Side-chain swaps in an antibody Fv against Sulfolobaceae ubiquitin

The starting design is an antibody Fv that sits over a short helix and neighbouring loops of ubiquitin from Sulfolobaceae. All structures and binding outcomes here come from computation, not measurement.

Target: MVEVRFKGPLSQFFGASVSVQDCGEVSELLAKLDKGGTLTKEGKIRPGLLVLINGKDWRLHLGPVGLTDIVEVIPVNHGG

Starting design: VH: EVQLVESGGGLVQPGGSLRLSCAASGFTSKLYPIHWVRQAPGKGLEWVASIFHATGYTSYADSVKGRFTISADTSKNTAYLQMNSLRAEDTAVYYCARADYHFDDEYGWLEVQTPYWGQGTLVTVSS VL: DIQMTQSPSSLSASVGDRVTITCRASQSISSYLAWYQQKPGKAPKLLIYSASRLQSGVPSRFSGSRSGTDFTLTISSLQPEDFATYYCQQLDNLPSTFGQGTKVEIK

The predicted pose of the binder on its target:
């Protein structure tokens, strides 16, 4: 339902995407996906990641991530 | 100490099936992706399929989509490539390969490399 | 899919020569490119990752560089054991495609 897309080297760890039926804050959604601690630390999105909801910075998104939203996770350090 | 060992290759007729295995040993994490890469005689490397244990994502080259299925048994540290409806152009040495990566704890970025390769297993599809 | 155009397809060189092999990506891949060496009957061996970082155990005569979407593998002084086929691979987007290879032959 919620599509989470991984770009650059994140795709080499997670694959291109995953579909998740959970809704909620994007930081909590990513923490639940984060089996190796690659996306979050102590429940917070790691520095050096750009997280977009429907093409906009996640902090601009009002309310929880809905089932039709597309989340993109993009490493931005070093040309990612 | 770390190893990947492919098995299951052999001679098969067109339209037949084979199942390849990639047994991993000596690795501390089961979350790392496994890739199948093939090389036809005298030709270059061609990525075939990948399984990404962290998400369950699988991906296939267009040339094998619908005919090949990648899977894994994490309790046995083994990945599989089920190859159906085999064609002569599937004749190749099939390698399994495993990614490795490093996270920068301060910045969250990661380096990805594929340093681990098995010895390969030959699949010959011929009448 | 991202296409990797590797050149030349083959080259002849002598021991001691400086050898340069290039890969061009069909779109930006940042620095997410690897170089491999392969000898007949053997699996590929990783030489360079992240465009320019040398894998452990690989001789320092191998180096990699990037300019935009153009990537270069350089062997500063070719040795007898370096006669092999070399491949690039992009690791930015799935599928992680390879160049077609460059065979380095003795002159």
């Amino acid at each position: 339902m919620v599509e989470v897309r991984f770009k650059g080297p994140l795709s080499q760890f997670f694959g291109a995407s995953v579909s998740v039926q959970d809704c909620g804050e994007v930081s909590e959604l990513l923490a639940k996906l984060d089996k190796g601690g690659t996306l979050t630390k102590e429940g917070k999105i790691r520095p050096g990641l750009l997280v977009l909801i429907n093409g906009k910075d996640w902090r601009l998104h009002l309310g929880p991530v809905g089932l039709t939203d597309i989340v993109e996770v993009i490493p931005v350090n070093h040309g990612g | 100490e770390v190893q990947l060992v492919e098995s299951g290759g052999g001679l098969v007729q067109p339209g037949g099936s084979l199942r390849l295995s990639c047994a991993a040993s000596g690795f501390t994490s089961k979350l790392y992706p496994i890739h199948w890469v093939r090389q036809a005689p005298g030709k270059g490397l061609e990525w075939v399929a990948s399984i990404f244990h962290a998400t369950g994502y699988t991906s296939y080259a267009d040339s094998v989509k619908g005919r090949f299925t990648i899977s894994a048994d994490t309790s046995k540290n083994t990945a599989y490539l089920q190859m159906n409806s085999l064609r002569a152009e599937d004749t190749a040495v099939y390698y399994c390969a495993r990614a490795d990566y490093h996270f920068d704890d301060e910045y969250g970025w990661l380096e990805v490399q594929t340093p681990y390769w098995g010895q390969g297993t030959l699949v010959t599809v011929s009448s | 899919d991202i296409q990797m155009t590797q050149s030349p397809s083959s080259l002849s060189a002598s021991v001691g020569d400086r050898v340069t092999i290039t890969c061009r990506a069909s779109q930006s891949i940042s620095s997410y490119l690897a170089w491999y060496q392969q000898k007949p009957g053997k699996a590929p061996k990783l030489l360079i990752y992240s465009a320019s970082r040398l894998q452990s155990g690989v001789p320092s005569r191998f180096s990699g560089s990037r300019s935009g979407t153009d990537f270069t593998l350089t062997i500063s002084s070719l040795q007898p054991e370096d006669f092999a086929t070399y491949y690039c691979q992009q690791l930015d987007n799935l599928p992680s495609t390879f160049g077609q290879g460059t065979k380095v032959e003795i002159k």

Binder residues carry H: or L: for the heavy or light chain, and target residues have no prefix. Numbering is sequential along each chain. Initially, CDR-H2 lies along Q12 to A16, CDR-L3 hydrogen-bonds to G8 and Q12, and CDR-H3 reaches P9, L10, F13 and H78 in the target's tail. Each round modifies the best design so far, the incumbent.

Round 1 pairs L:S30H, at a serine with no stable contact, with L:L94R, at a leucine resting on G15 and A16. Computed binding goes down sharply. No reliable pose emerges, though a long, charged arginine may suit that small nonpolar patch poorly.

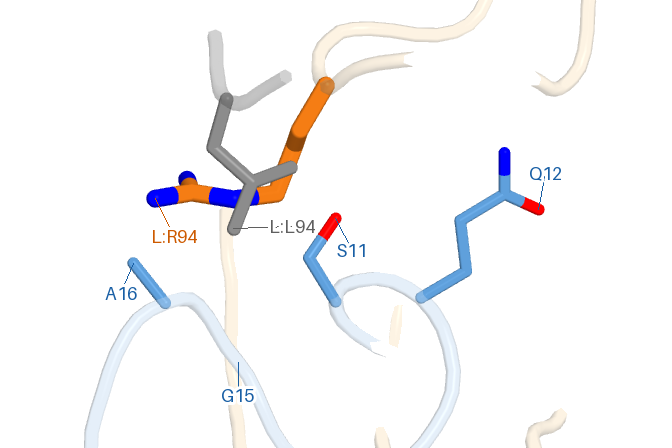
L:L94R near Q12, G15 and A16, with the old side chain gray, the new one orange and target residues blue. In every panel, a dashed line is a polar contact in that particular model; only those that persist from model to model count as bonds in the text.

Round 2 tries H:L31Y and L:L91P. The first leucine touches K35, while the second lies against Q12 and hydrogen-bonds to it through its backbone. Computed binding falls steeply, leaving the pose uncertain. Proline restricts the backbone and could disturb that bond.

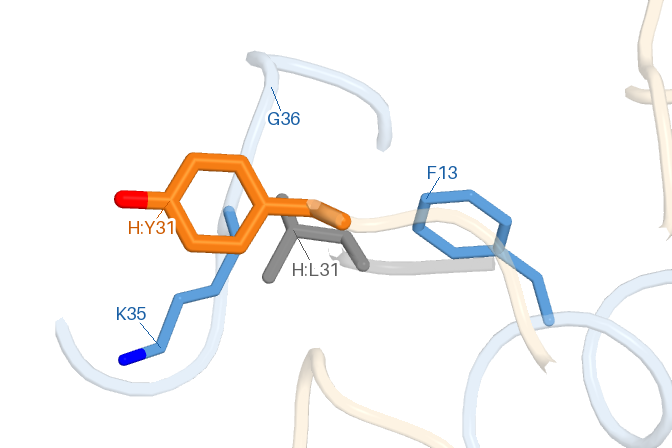
H:L31Y beside F13, K35 and G36.

In round 3, H:W109G removes a ring that meets H78, and L:S30D changes the uninvolved serine. Computed binding goes down. The glycine only grazes H78, and the aspartate N77, so lost packing against the tail is a plausible cause.

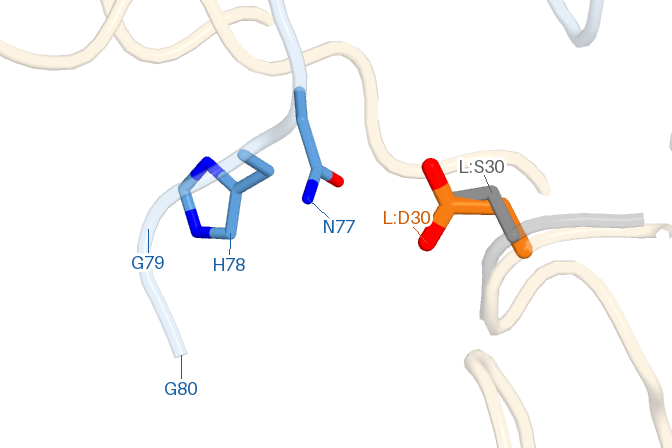
L:S30D near the tail, N77 to G80.

Round 4 replaces aromatic residues through H:F52R, H:F103Q and H:Y107I. H:F52 covers Q12, F14 and G15, whereas H:F103 merely brushes T38, and H:Y107 skims P47 and G48. A large drop in computed binding follows. The variant cannot be placed reliably, but putting a charge at the well-packed H:52 may contribute.

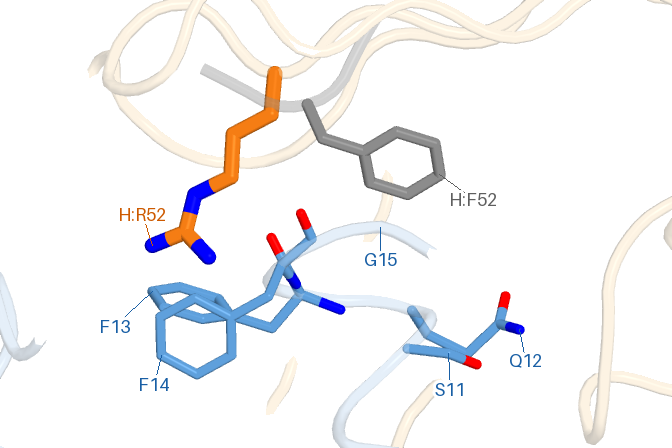
H:F52R overlaid on the earlier pose, beside S11 to G15.

Round 5 combines H:T55N with L:L91N. The threonine hydrogen-bonds to the F14 backbone and touches F14 and V18, and the leucine engages Q12. Computed binding declines, with no dependable pose. Asparagine may lack the nonpolar surface these sites use.

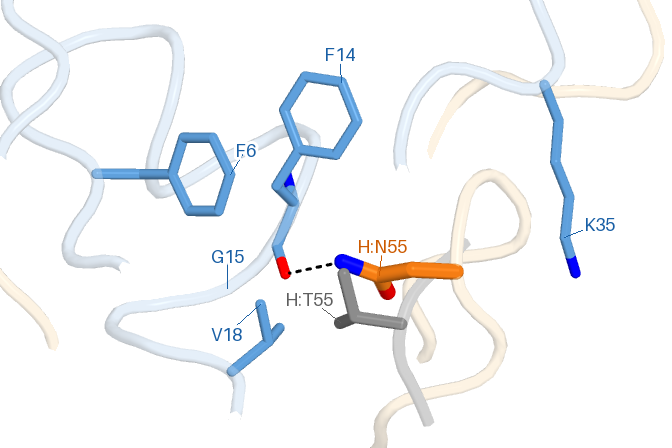
H:T55N among F14, G15, V18 and K35.

Round 6 alters the same partners of F14, V18 and Q12 with H:T55I and L:L91Y. Computed binding goes far down, and the pose is unresolved. Isoleucine lacks threonine's hydrogen-bonding hydroxyl and tyrosine adds bulk, so either could be responsible.

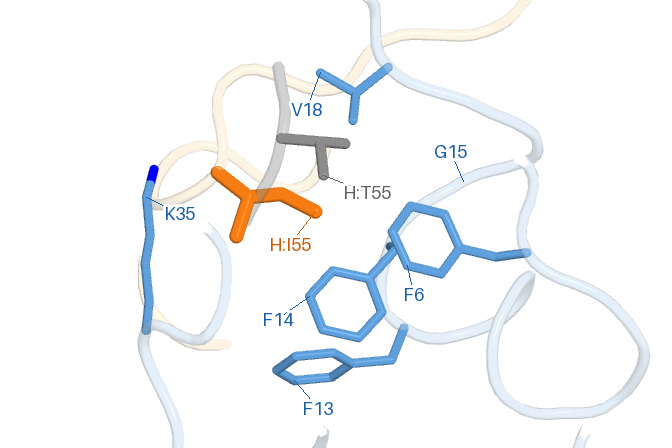
H:T55I overlaid on the earlier pose, near F14, V18 and K35.

Round 7 makes H:P33V at a contact with F13, H:T55W at the bond to F14, and H:L110E against P9 and L10. The loss in computed binding is large. Without a trustworthy pose, crowding by tryptophan and a charge on a nonpolar patch remain conjectures.

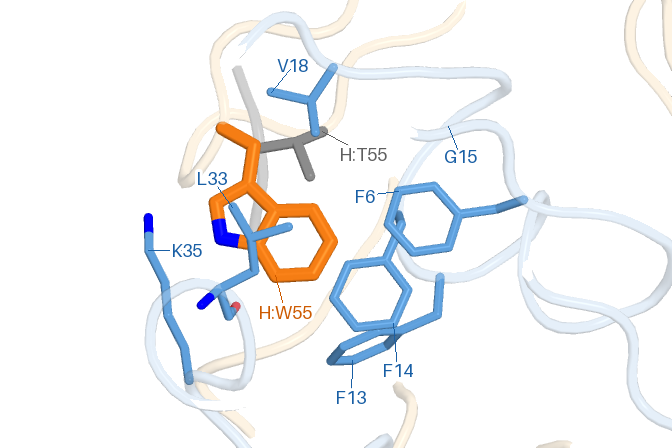
H:T55W overlaid on the earlier pose, near F14, V18 and L33.

Round 8 introduces H:Y57F, H:Y101L and H:T114V. H:Y57 lies on G15 and A16, H:Y101 meets F13, and H:T114 has no lasting contact. Computed binding is about level. In a shifted pose, H:F57 touches Q12 and G15, and H:L101 touches F13 and T38. Gains elsewhere, such as H:L110 reaching P75, may offset H:F52 leaving Q12 and F14. The starting design remains the incumbent.

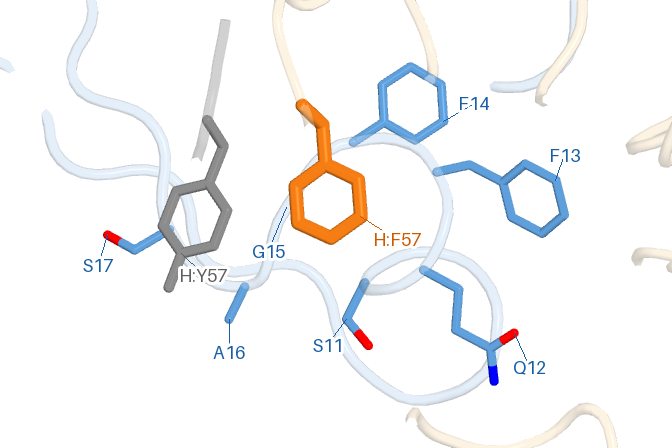
H:Y57F alongside S11 to S17.

Round 9 brings H:P33L, H:Y57H and H:W109D, where the proline touches F13, the tyrosine G15 and A16, and the tryptophan H78. Computed binding goes up sharply, and all three swaps are kept. The pose shifts, with H:L33 against Q12 and F13 and H:H57 spanning Q12 to G15. H:D109 touches N77 and hydrogen-bonds to H78 and the backbones of H78 and G79. A carboxylate plausibly suits the tail's exposed hydrogen-bond donors, although no swap is isolated here.

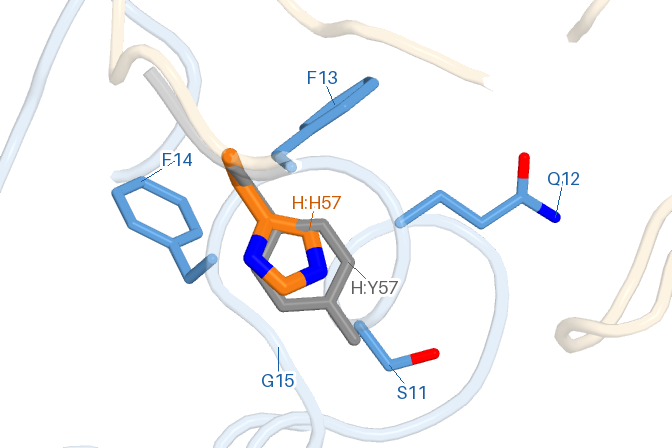
H:Y57H beside S11 to G15, with the old binder overlaid on the new pose.

Round 10 applies H:H57F at the Q12 to G15 stretch, H:D109G at the bonds to the tail, and L:D92N at a residue now skimming G8, P9, S11 and Q12. Computed binding goes down. H:F57 and L:N92 keep their predecessors' contacts, but H:G109 only brushes the target, which suggests the missing hydrogen bonds matter.

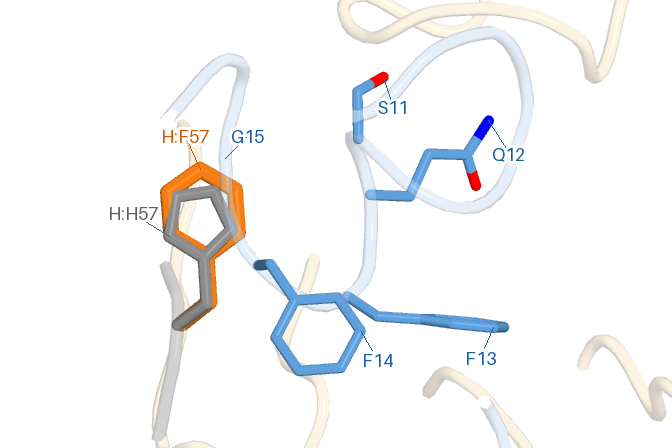
H:H57F beside S11 to G15.

Round 11 again places H:H57F along Q12 to G15, with H:D109W replacing the tail-bonded aspartate. Computed binding drops heavily. The phenylalanine keeps the same neighbours, while tryptophan rests on V76, N77 and H78 without hydrogen bonds. Bulk appears a poor substitute for those bonds, though losing histidine may also cost something.

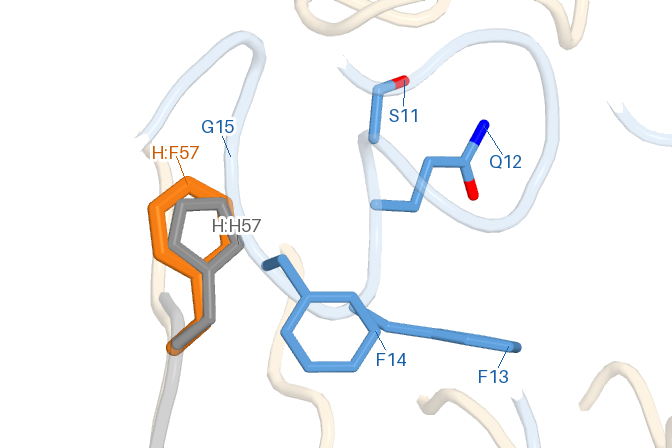
H:H57F with Q12, F13, F14 and G15.

Round 12 couples H:Y101M with H:D109Y. H:Y101 now touches P9 and F13 and hydrogen-bonds to Q12, while H:D109 holds the tail. The result is lower computed binding. H:M101 meets L10, F13 and T38, and H:Y109 meets V76 to H78. Both retain packing but give up hydrogen bonds, a likely source of the decline.

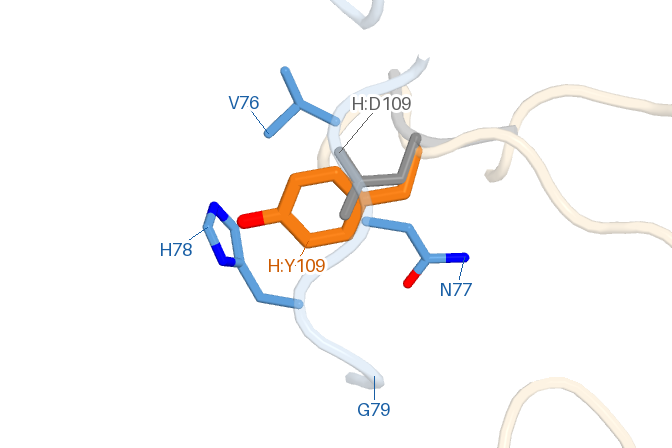
H:D109Y beside V76 to G79.

Round 13 tests H:L31D, at a leucine now against F13 and T38, and L:S96L, at a serine that no longer has a steady partner. Computed binding goes up, and both swaps enter the incumbent. H:D31 touches G36, and L:L96 meets Q12. H:Y101 trades its Q12 hydrogen bond for one to the G36 backbone, while H:F52 and H:A54 settle against K35. Added packing at Q12 or a closer fit to the K35 loop could explain the rise.

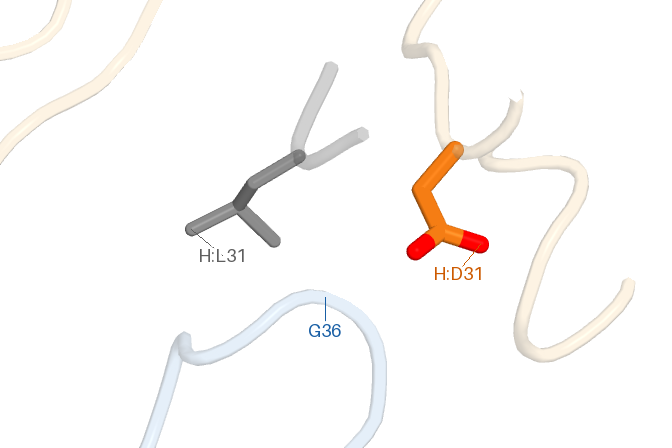
H:L31D near G36, with the old binder overlaid on the new pose.

Round 14 makes H:V112Y and L:Y32W, both at contacts with P9, plus L:S31D at the fringe of the tail. Computed binding hardly moves, and the incumbent stays. H:Y112 adds F13 and a hydrogen bond to Q12, L:W32 adds P75, and L:D31 bonds to N77. Losses elsewhere, including H:L110 leaving L10, may cancel these gains.

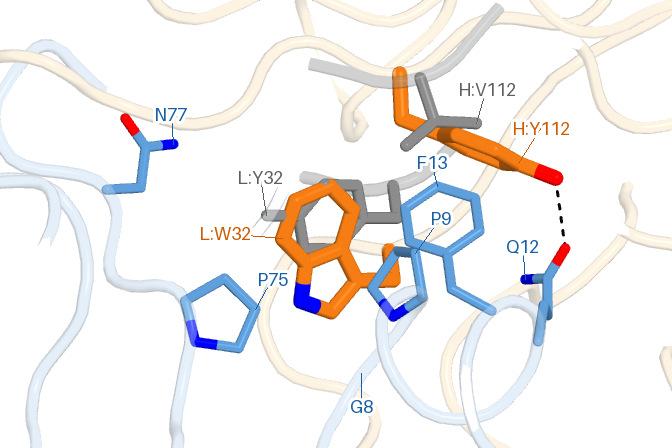
H:V112Y and L:Y32W around P9, Q12, F13 and P75.

Round 15 tries H:F52L and H:Y101N. The phenylalanine touches F13 and K35, and the tyrosine covers F13, G36 and T38 while bonding to the G36 backbone. Computed binding goes down steeply. Both replacements still touch F13, and H:N101 bonds to T38, but they no longer reach K35 and G36. The rings probably help by bridging the helix and that loop.

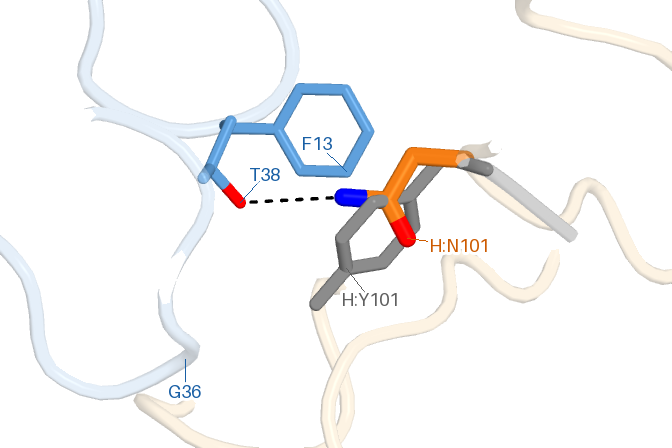
H:Y101N among F13, G36 and T38.

The best design overall is that of round 13, carrying H:L31D, H:P33L, H:Y57H, H:W109D and L:S96L. Its computed binding is far above that of the start.

Final design: VH: EVQLVESGGGLVQPGGSLRLSCAASGFTSKDYLIHWVRQAPGKGLEWVASIFHATGHTSYADSVKGRFTISADTSKNTAYLQMNSLRAEDTAVYYCARADYHFDDEYGDLEVQTPYWGQGTLVTVSS VL: DIQMTQSPSSLSASVGDRVTITCRASQSISSYLAWYQQKPGKAPKLLIYSASRLQSGVPSRFSGSRSGTDFTLTISSLQPEDFATYYCQQLDNLPLTFGQGTKVEIK

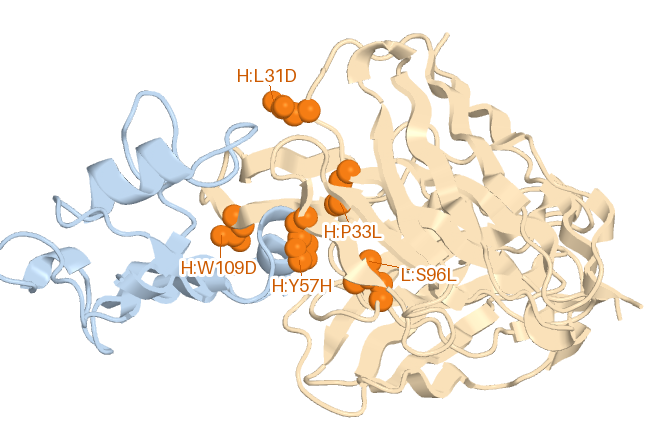
The final complex, with the target pale blue, the binder pale orange and side chains that differ from the start as orange spheres.

The predictions favor a binder that surrounds the helix with largely nonpolar side chains and meets the tail with hydrogen bonds. At the helix, this means aromatic rings at H:52 and H:101 linking F13 to the K35 loop, leucines at H:33, L:94 and L:96 around Q12, and nonpolar surface at H:110 and H:112 over L10 and P9. Histidine at H:57 follows F13 to G15, while threonine at H:55 bonds to the target's backbone and the backbone of L:L91 bonds to Q12. At the tail, aspartate at H:109 is favored over glycine or a large ring.

The predictions disfavor designs that put charge at H:52, H:110 or L:94, replace H:T55 and L:L91, or shrink both bridging rings at once, and extra contacts alone need not raise computed binding. Because the swaps always come in groups, each single-position preference remains an inference.